The site on glycerol-3-phosphate cytidylyltransferase considered here mixes aromatic side chains with acids and lysines. A binder has to cover the greasy rings without stranding the charged groups beside them.

Target sequence: MKKVITYGTFDLLHKGHVRLLKRAKALGDHLTVCLSSDEFNAEKGKKAYTSYEDRKYILEAIKYVDEVIPETNWDQKIHDVQDRDIDVFVMGDDWKGKFDFLKDYCEVVYLPRTEGISTTKIKEDLGLTDTEDWKA

Starting antibody Fv: VH: EVQLVESGGGLVQPGGSLRLSCAASGFTYKSYALHWVRQAPGKGLEWVAVVGPTRTSTNYADSVKGRFTISADTSKNTAYLQMNSLRAEDTAVYYCSRGPPRSILSLHYWGQGTLVTVSS VL: DIQMTQSPSSLSASVGDRVTITCRASQDIYMLLAWYQQKPGKAPKLLIYSSSKLDSGVPSRFSGSRSGTDFTLTISSLQPEDFATYYCQQFPFNSFWATFGQGTKVEIK

Here is the predicted structure of the unmutated complex.
């Protein structure tokens, strides 16, 4: 069984998120999504529009997602990859190169974004652009 | 108990070569990133190079790229810094260092350093 | 490339004083900054990692904080053993490299 992991906030889920999850799942047989907690987002200077529990509930309904676990700190990625026997680590290519330290443990893949959609653009279109915590 | 012991420092002429060793012991895990950090006399700390936990990934400061090569022998828990084409500005105390197990957020363990002097 | 600008380069203080040292990153590094203490002839010692988390065995008079790209090390009540040079270090989460600030020497007044 080939195990895949990805990380993110997944706030205001849109088709770009779903495409990323689909493409991540296609790299293996089992997809774990490590979902940023509200506390960890605050440490990053980020505030999601929806709570961790709501974002988890929505993600667990996505057919490509097999497991959701919390992301609570910057140190957990090596632990997650090793303890779960992860074969492929996946992120969007906005992060290209930034997780290459994981190449010692598993394959690292960066996937291109879906053009024309982002949580930031959705917030702008709805008049919700006064928060700086959209950036990751 | 974690210990890092640097060796191989000494006096060398400009253009010469020197090989530093960092012997590590006392870890509960076998794979850590090992770093070299140097400090010229009276100056601040300068990061030099790293070899990753499985000893396949490396990176270098621009000031040494192309001249220095970091490597490691996982069977000996030892990292090496091969220094070629040495210059006077490479004169420094060279420290090896590592972080906690499975972490990239700090350099918690340090050796005592080994002095490299590049002078005619 | 990320530049770390540390200030002041030196300061003089008395035992019991509150001492503040700052470090500014040239771009966003999140909370990925560590603080080190170094005494003459000794290897550096880690004080704080992830901008605000105390390393094991470090006295509670040391604290760290972050505001955007500005990072602060505070010694709430300076002790005689705190005379040293302090360095910040950014630790980007990509590819195992680091940049140190220039250092701040803390001297007895």

Binder residues carry HC (heavy chain) or LC (light chain) and are numbered sequentially along each chain; unprefixed residues belong to the target. All structures and binding outcomes were computed, and none was measured.

In the starting model, CDR-H2 hydrogen-bonded to D104, CDR-H3 reached D75, F101 and the helix from I78 to D83, and the light chain gathered around W74.

## Trial 1: HC 56

Against the starting design, HC T56->K likely tied on binding. The threonine had hydrogen-bonded to D104. The lysine bonded to it through the backbone instead and lay against K103, while HC I104 gained a backbone hydrogen bond to D75. The threonine hydroxyl thus seemed dispensable, but the swap was not kept.

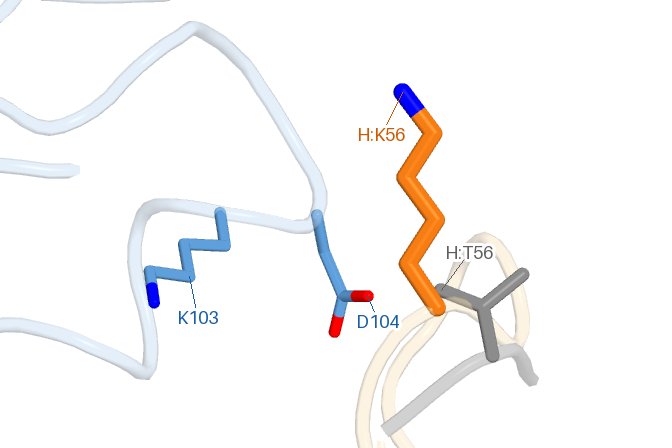
HC T56->K beside target K103 and D104, with the old side chain in gray, the new one in orange and target residues in blue. In every panel, a dashed line is a polar contact in that particular model; the text goes by what most predictions agree on, which may be fewer bonds.

## Trial 2: HC 57, HC 102 and LC 30

If tested, HC S57->K/HC R102->K/LC Y30->F should come out behind the current lead. HC S57 had hydrogen-bonded to D104, and LC Y30 had rested on W74. In CDR-H3, HC R102 had packed against I78 and H79, hydrogen-bonded to H79 and Q82, and formed a salt bridge with D83. Lysine keeps the charge but lacks arginine's flat, multi-donor head. That may have mattered, though the variant could not be placed reliably.

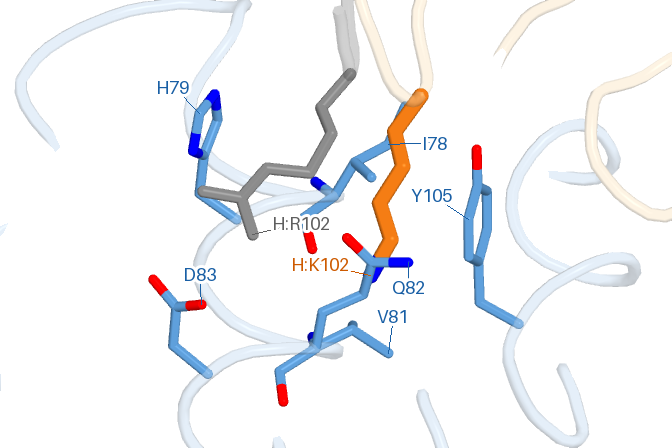
HC R102->K, overlaid on the earlier design's pose, with target I78, H79, Q82 and D83.

## Trial 3: LC 30

When LC Y30->D was introduced, the modelled complex was weaker. This lone CDR-L1 swap replaced a ring lying against W74 with a short carboxylate. No dependable pose emerged, but an acid is costly to bury and would plausibly cover the indole poorly.

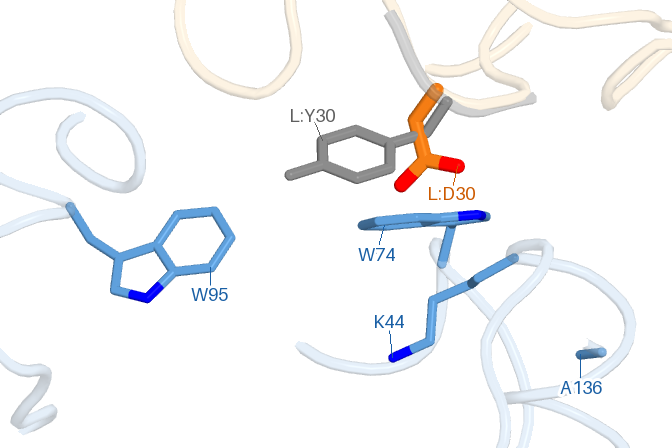
LC Y30->D with target K44, W74 and W95.

## Trial 4: LC 94

LC N94->K gave a predicted loss of affinity. The CDR-L3 asparagine had sat against K98, so repulsion between the lysines is a reasonable explanation, although the new side chain's position was uncertain.

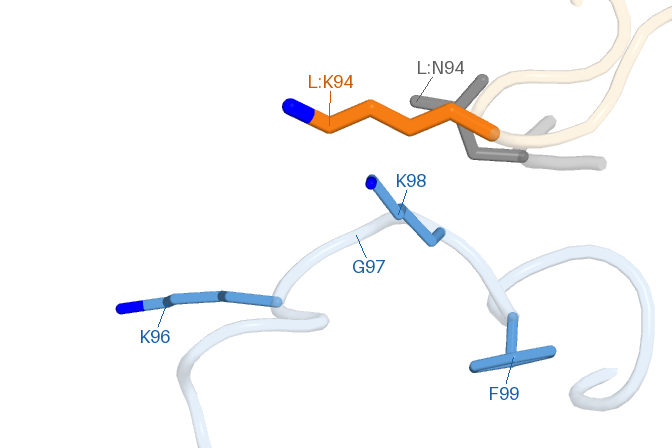
LC N94->K beside the target segment from K96 to F99.

## Trial 5: HC 56 and LC 32

Introducing HC T56->R/LC L32->S brought a decline in predicted binding. The swaps removed a hydroxyl bonded to D104 and a leucine touching W74, and left no trustworthy pose. Since HC 56 had tolerated lysine, lost hydrophobic cover on W74 was the likelier cause, but neither swap was tried alone.

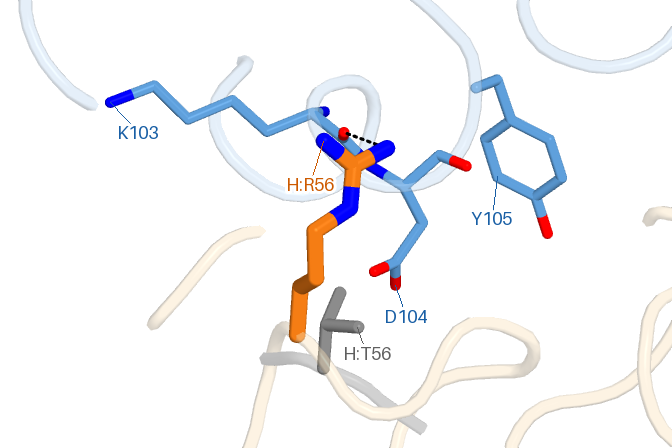
HC T56->R with target K103, D104 and Y105.

## Trial 6: HC 102, HC 105 and LC 94

Against the current lead, HC R102->F/HC L105->F/LC N94->H likely lost on binding. Phenylalanine could not reproduce the arginine's bonds to H79, Q82 and D83. The other swaps put rings where HC L105 had met W74 and D75 and where LC N94 had met K98. With the geometry unresolved, any of them could have contributed.

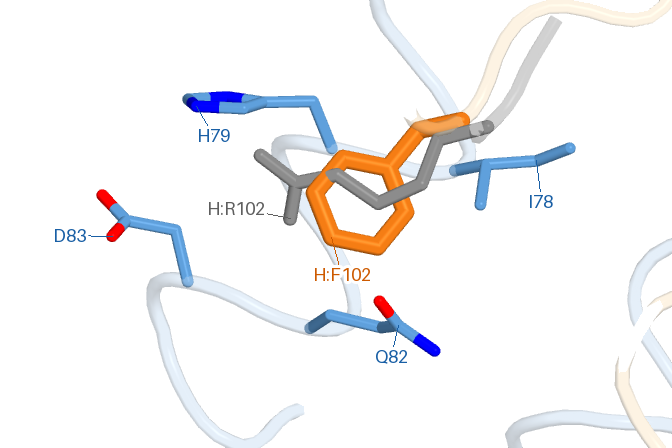
HC R102->F with target I78, H79, Q82 and D83.

## Trial 7: HC 57 and HC 102

In a test, HC S57->L/HC R102->K should trail the current lead. Leucine offered no hydroxyl for D104, and lysine again stood in for the arginine spanning H79 to D83. No reliable pose resulted. The repeat suggested that charge alone was insufficient at HC 102, though HC 57 had changed both times.

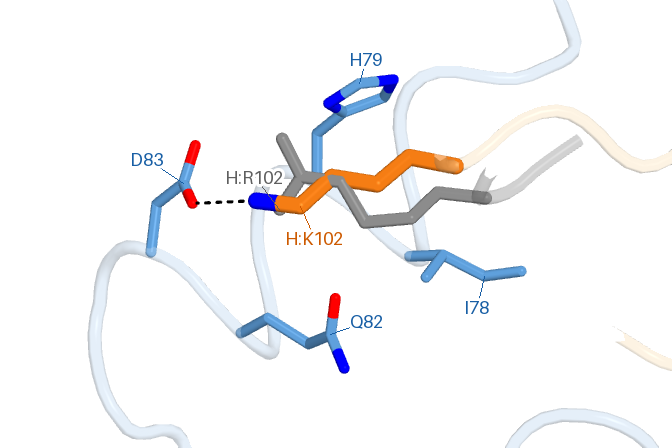
HC R102->K with target I78, H79, Q82 and D83.

## Trial 8: HC 57 and LC 93

With HC S57->Y/LC F93->Y, the modelled complex was tighter. Where the serine had only hydrogen-bonded to D104, HC Y57 packed against D100 and F101 and held D104 through its backbone. HC T54 and HC R55 gained backbone bonds to D104 too, while HC T56 gave up its bond and leaned on K103. In CDR-L3, LC F93 had touched W74, W95, K98 and F99, whereas LC Y93 met F101.

Backbone amides suit a carboxylate, and extra aromatic cover on F101 may also have helped, but credit could not be divided. Both swaps entered the current lead.

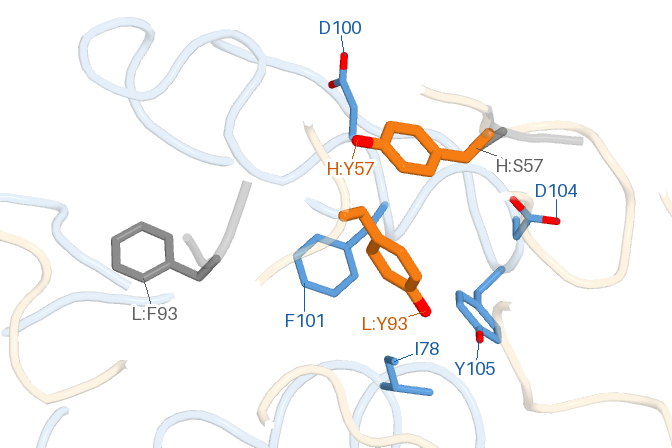
LC F93->Y/HC S57->Y, with the old binder overlaid on the new pose, near target D100, F101, D104 and Y105.

## Trial 9: HC 104

HC I104->V gave predicted parity in affinity. Valine retained both the packing on F101 and the backbone hydrogen bond to D75, so isoleucine's extra carbon apparently added little in CDR-H3. The current lead kept isoleucine.

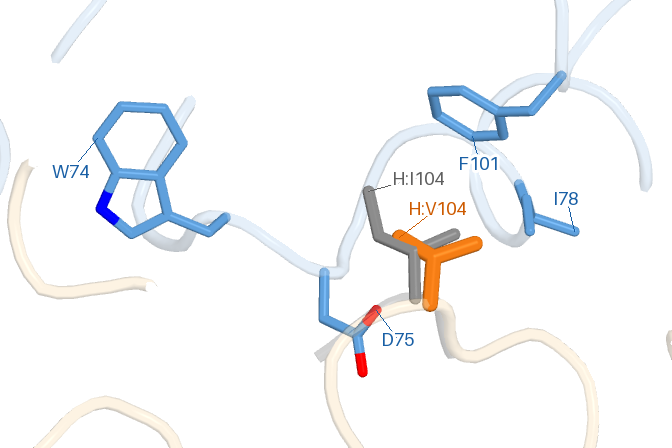
HC I104->V with target W74, D75, I78 and F101.

## Trial 10: LC 31 and LC 93

Introducing LC M31->R/LC Y93->A produced a steep decline in predicted binding. The methionine had lain against E43 and W74, and the tyrosine against F101. Arginine might have paired with E43, but no credible pose showed this. Trading away hydrophobic surface at both positions may have been the cost.

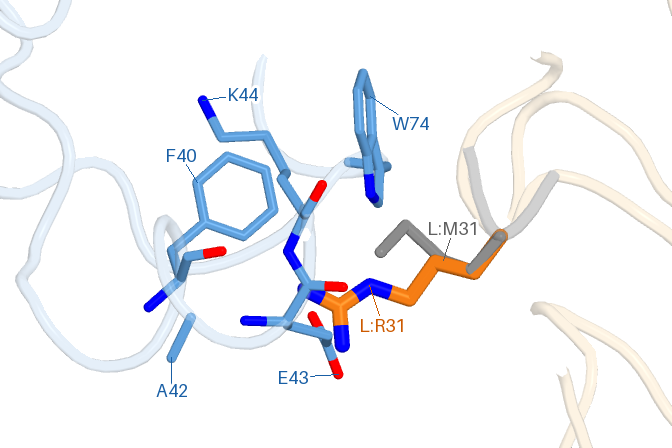
LC M31->R, overlaid on the earlier design's pose, with target E43, K44 and W74.

## Trial 11: HC 57, LC 30 and LC 93

Against the current lead, HC Y57->P/LC Y30->D/LC Y93->R likely lost on binding by a wide margin. The swaps removed rings from D100, F101 and W74, and proline also lacks a backbone NH to offer D104. LC Y30->D had already been unfavorable alone; the others' share was unclear, as the complex could not be modelled with confidence.

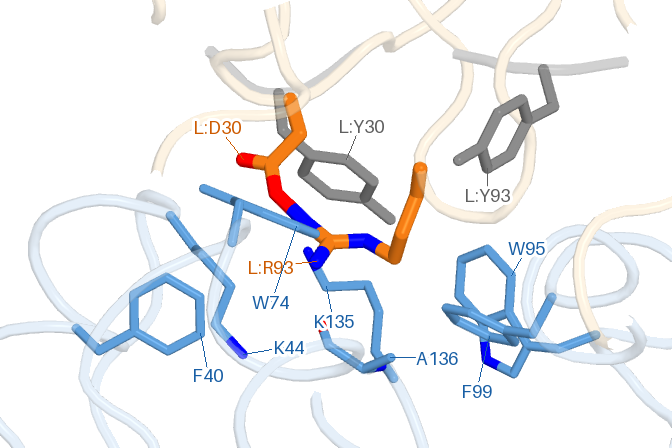
LC Y93->R/LC Y30->D, overlaid on the earlier design's pose, with target K44, W74, W95 and F99.

## Trial 12: HC 54, HC 102 and LC 30

If tested, HC T54->R/HC R102->Y/LC Y30->L should fall far behind the current lead. HC T54 had bonded to D104 through both side chain and backbone. Tyrosine at HC 102 could not form the D83 salt bridge, and leucine at LC 30 offered W74 no ring. All the main contact regions changed at once, and the uncertain pose singled out none.

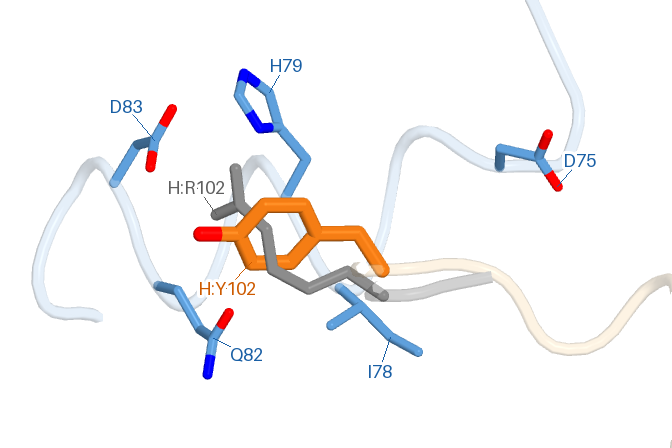
HC R102->Y with target D75, H79, Q82 and D83.

## Trial 13: HC 33

When HC A33->F was introduced, the modelled complex was much tighter. The CDR-H1 alanine had made no consistent contact, whereas phenylalanine packed against F101 and Y105. The ring probably filled unused space beside these aromatics, burying hydrophobic surface without sacrificing a polar partner. This swap earned the credit alone and joined the current lead.

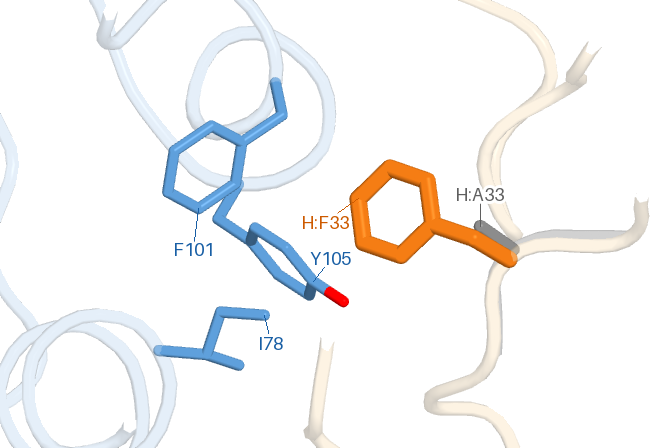
HC A33->F with target I78, F101 and Y105.

## Trial 14: HC 57, LC 30 and LC 32

HC Y57->V/LC Y30->L/LC L32->Y gave a large predicted loss of affinity. Valine had less reach than the tyrosine covering D100 and F101. In CDR-L1, the ring touching K44 and W74 was removed, while the leucine on W74 became bulkier. Lost packing or crowding could explain the result, but there was no firm pose to decide between them.

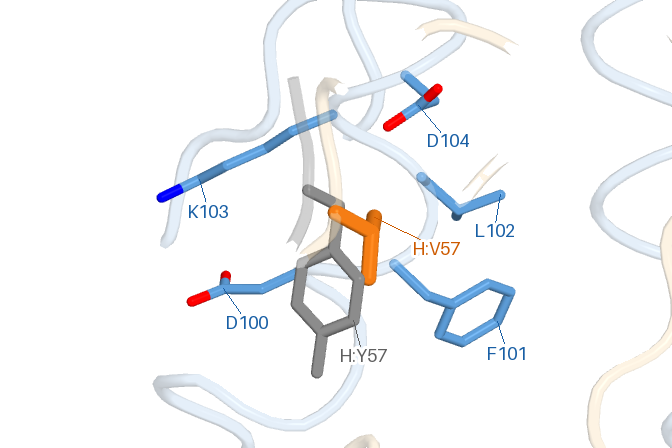
HC Y57->V, overlaid on the earlier design's pose, with the target segment from D100 to D104.

## Trial 15: HC 31, HC 53 and LC 94

Introducing HC S31->N/HC P53->G/LC N94->S improved predicted binding. HC N31 hydrogen-bonded to Q82, where serine had made no lasting contact. HC P53 had packed on D104 and Y105; glycine instead bonded to D104 through its backbone, which gained an NH that proline lacks. HC R55 picked up a hydrogen bond to the Y105 backbone, and HC T54 stopped packing on D104. LC 94 only grazed K98 before and after.

The contacts pointed to the heavy-chain swaps, though none was isolated. All three were kept.

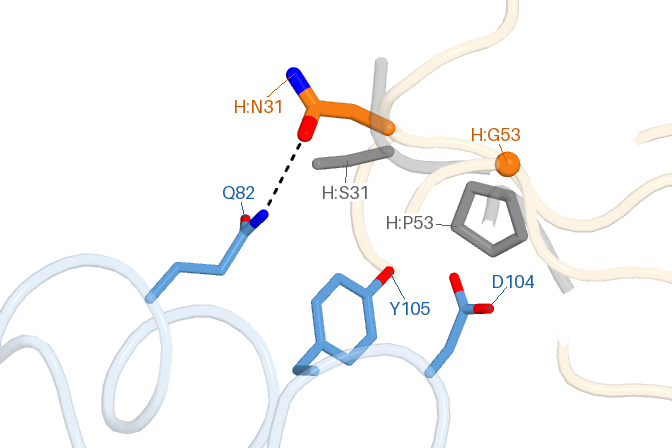
HC P53->G/HC S31->N with target Q82, D104 and Y105.

## The resulting design

The best design overall came from trial 15 and carried HC S31->N/HC A33->F/HC P53->G/HC S57->Y/LC F93->Y/LC N94->S. It was predicted to bind far better than the start, with a confidently modelled interface.

Final sequence: VH: EVQLVESGGGLVQPGGSLRLSCAASGFTYKNYFLHWVRQAPGKGLEWVAVVGGTRTYTNYADSVKGRFTISADTSKNTAYLQMNSLRAEDTAVYYCSRGPPRSILSLHYWGQGTLVTVSS VL: DIQMTQSPSSLSASVGDRVTITCRASQDIYMLLAWYQQKPGKAPKLLIYSSSKLDSGVPSRFSGSRSGTDFTLTISSLQPEDFATYYCQQFPYSSFWATFGQGTKVEIK

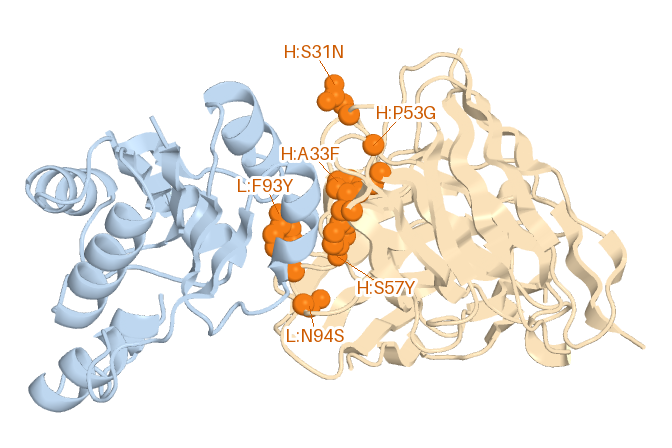
The whole final complex, with the target in pale blue, the binder in pale orange and side chains that differ from the start as orange spheres.

## What this target wants

The predictions favored aromatic cover on F101 and Y105, most clearly from phenylalanine at HC 33. Tyrosine at HC 57 extended that cover to D100, and either isoleucine or valine served at HC 104.

For D104, they favored backbone hydrogen bonds from HC 53 to HC 57, with glycine at HC 53. The helix was best served by arginine at HC 102, reaching H79, Q82 and D83, with HC N31 also bonding to Q82. Every variant replacing that arginine fared worse, though each carried other swaps.

Around W74, the favored surface was hydrophobic: LC Y30, LC M31, LC L32, HC L105 and LC Y93, which in the final model touched W74 and F99. The clearest things to avoid were aspartate at LC 30 and lysine at LC 94, near K98. On less direct evidence, the predictions also disfavored proline at HC 57 and replacing the hydrophobic contacts with small or charged side chains.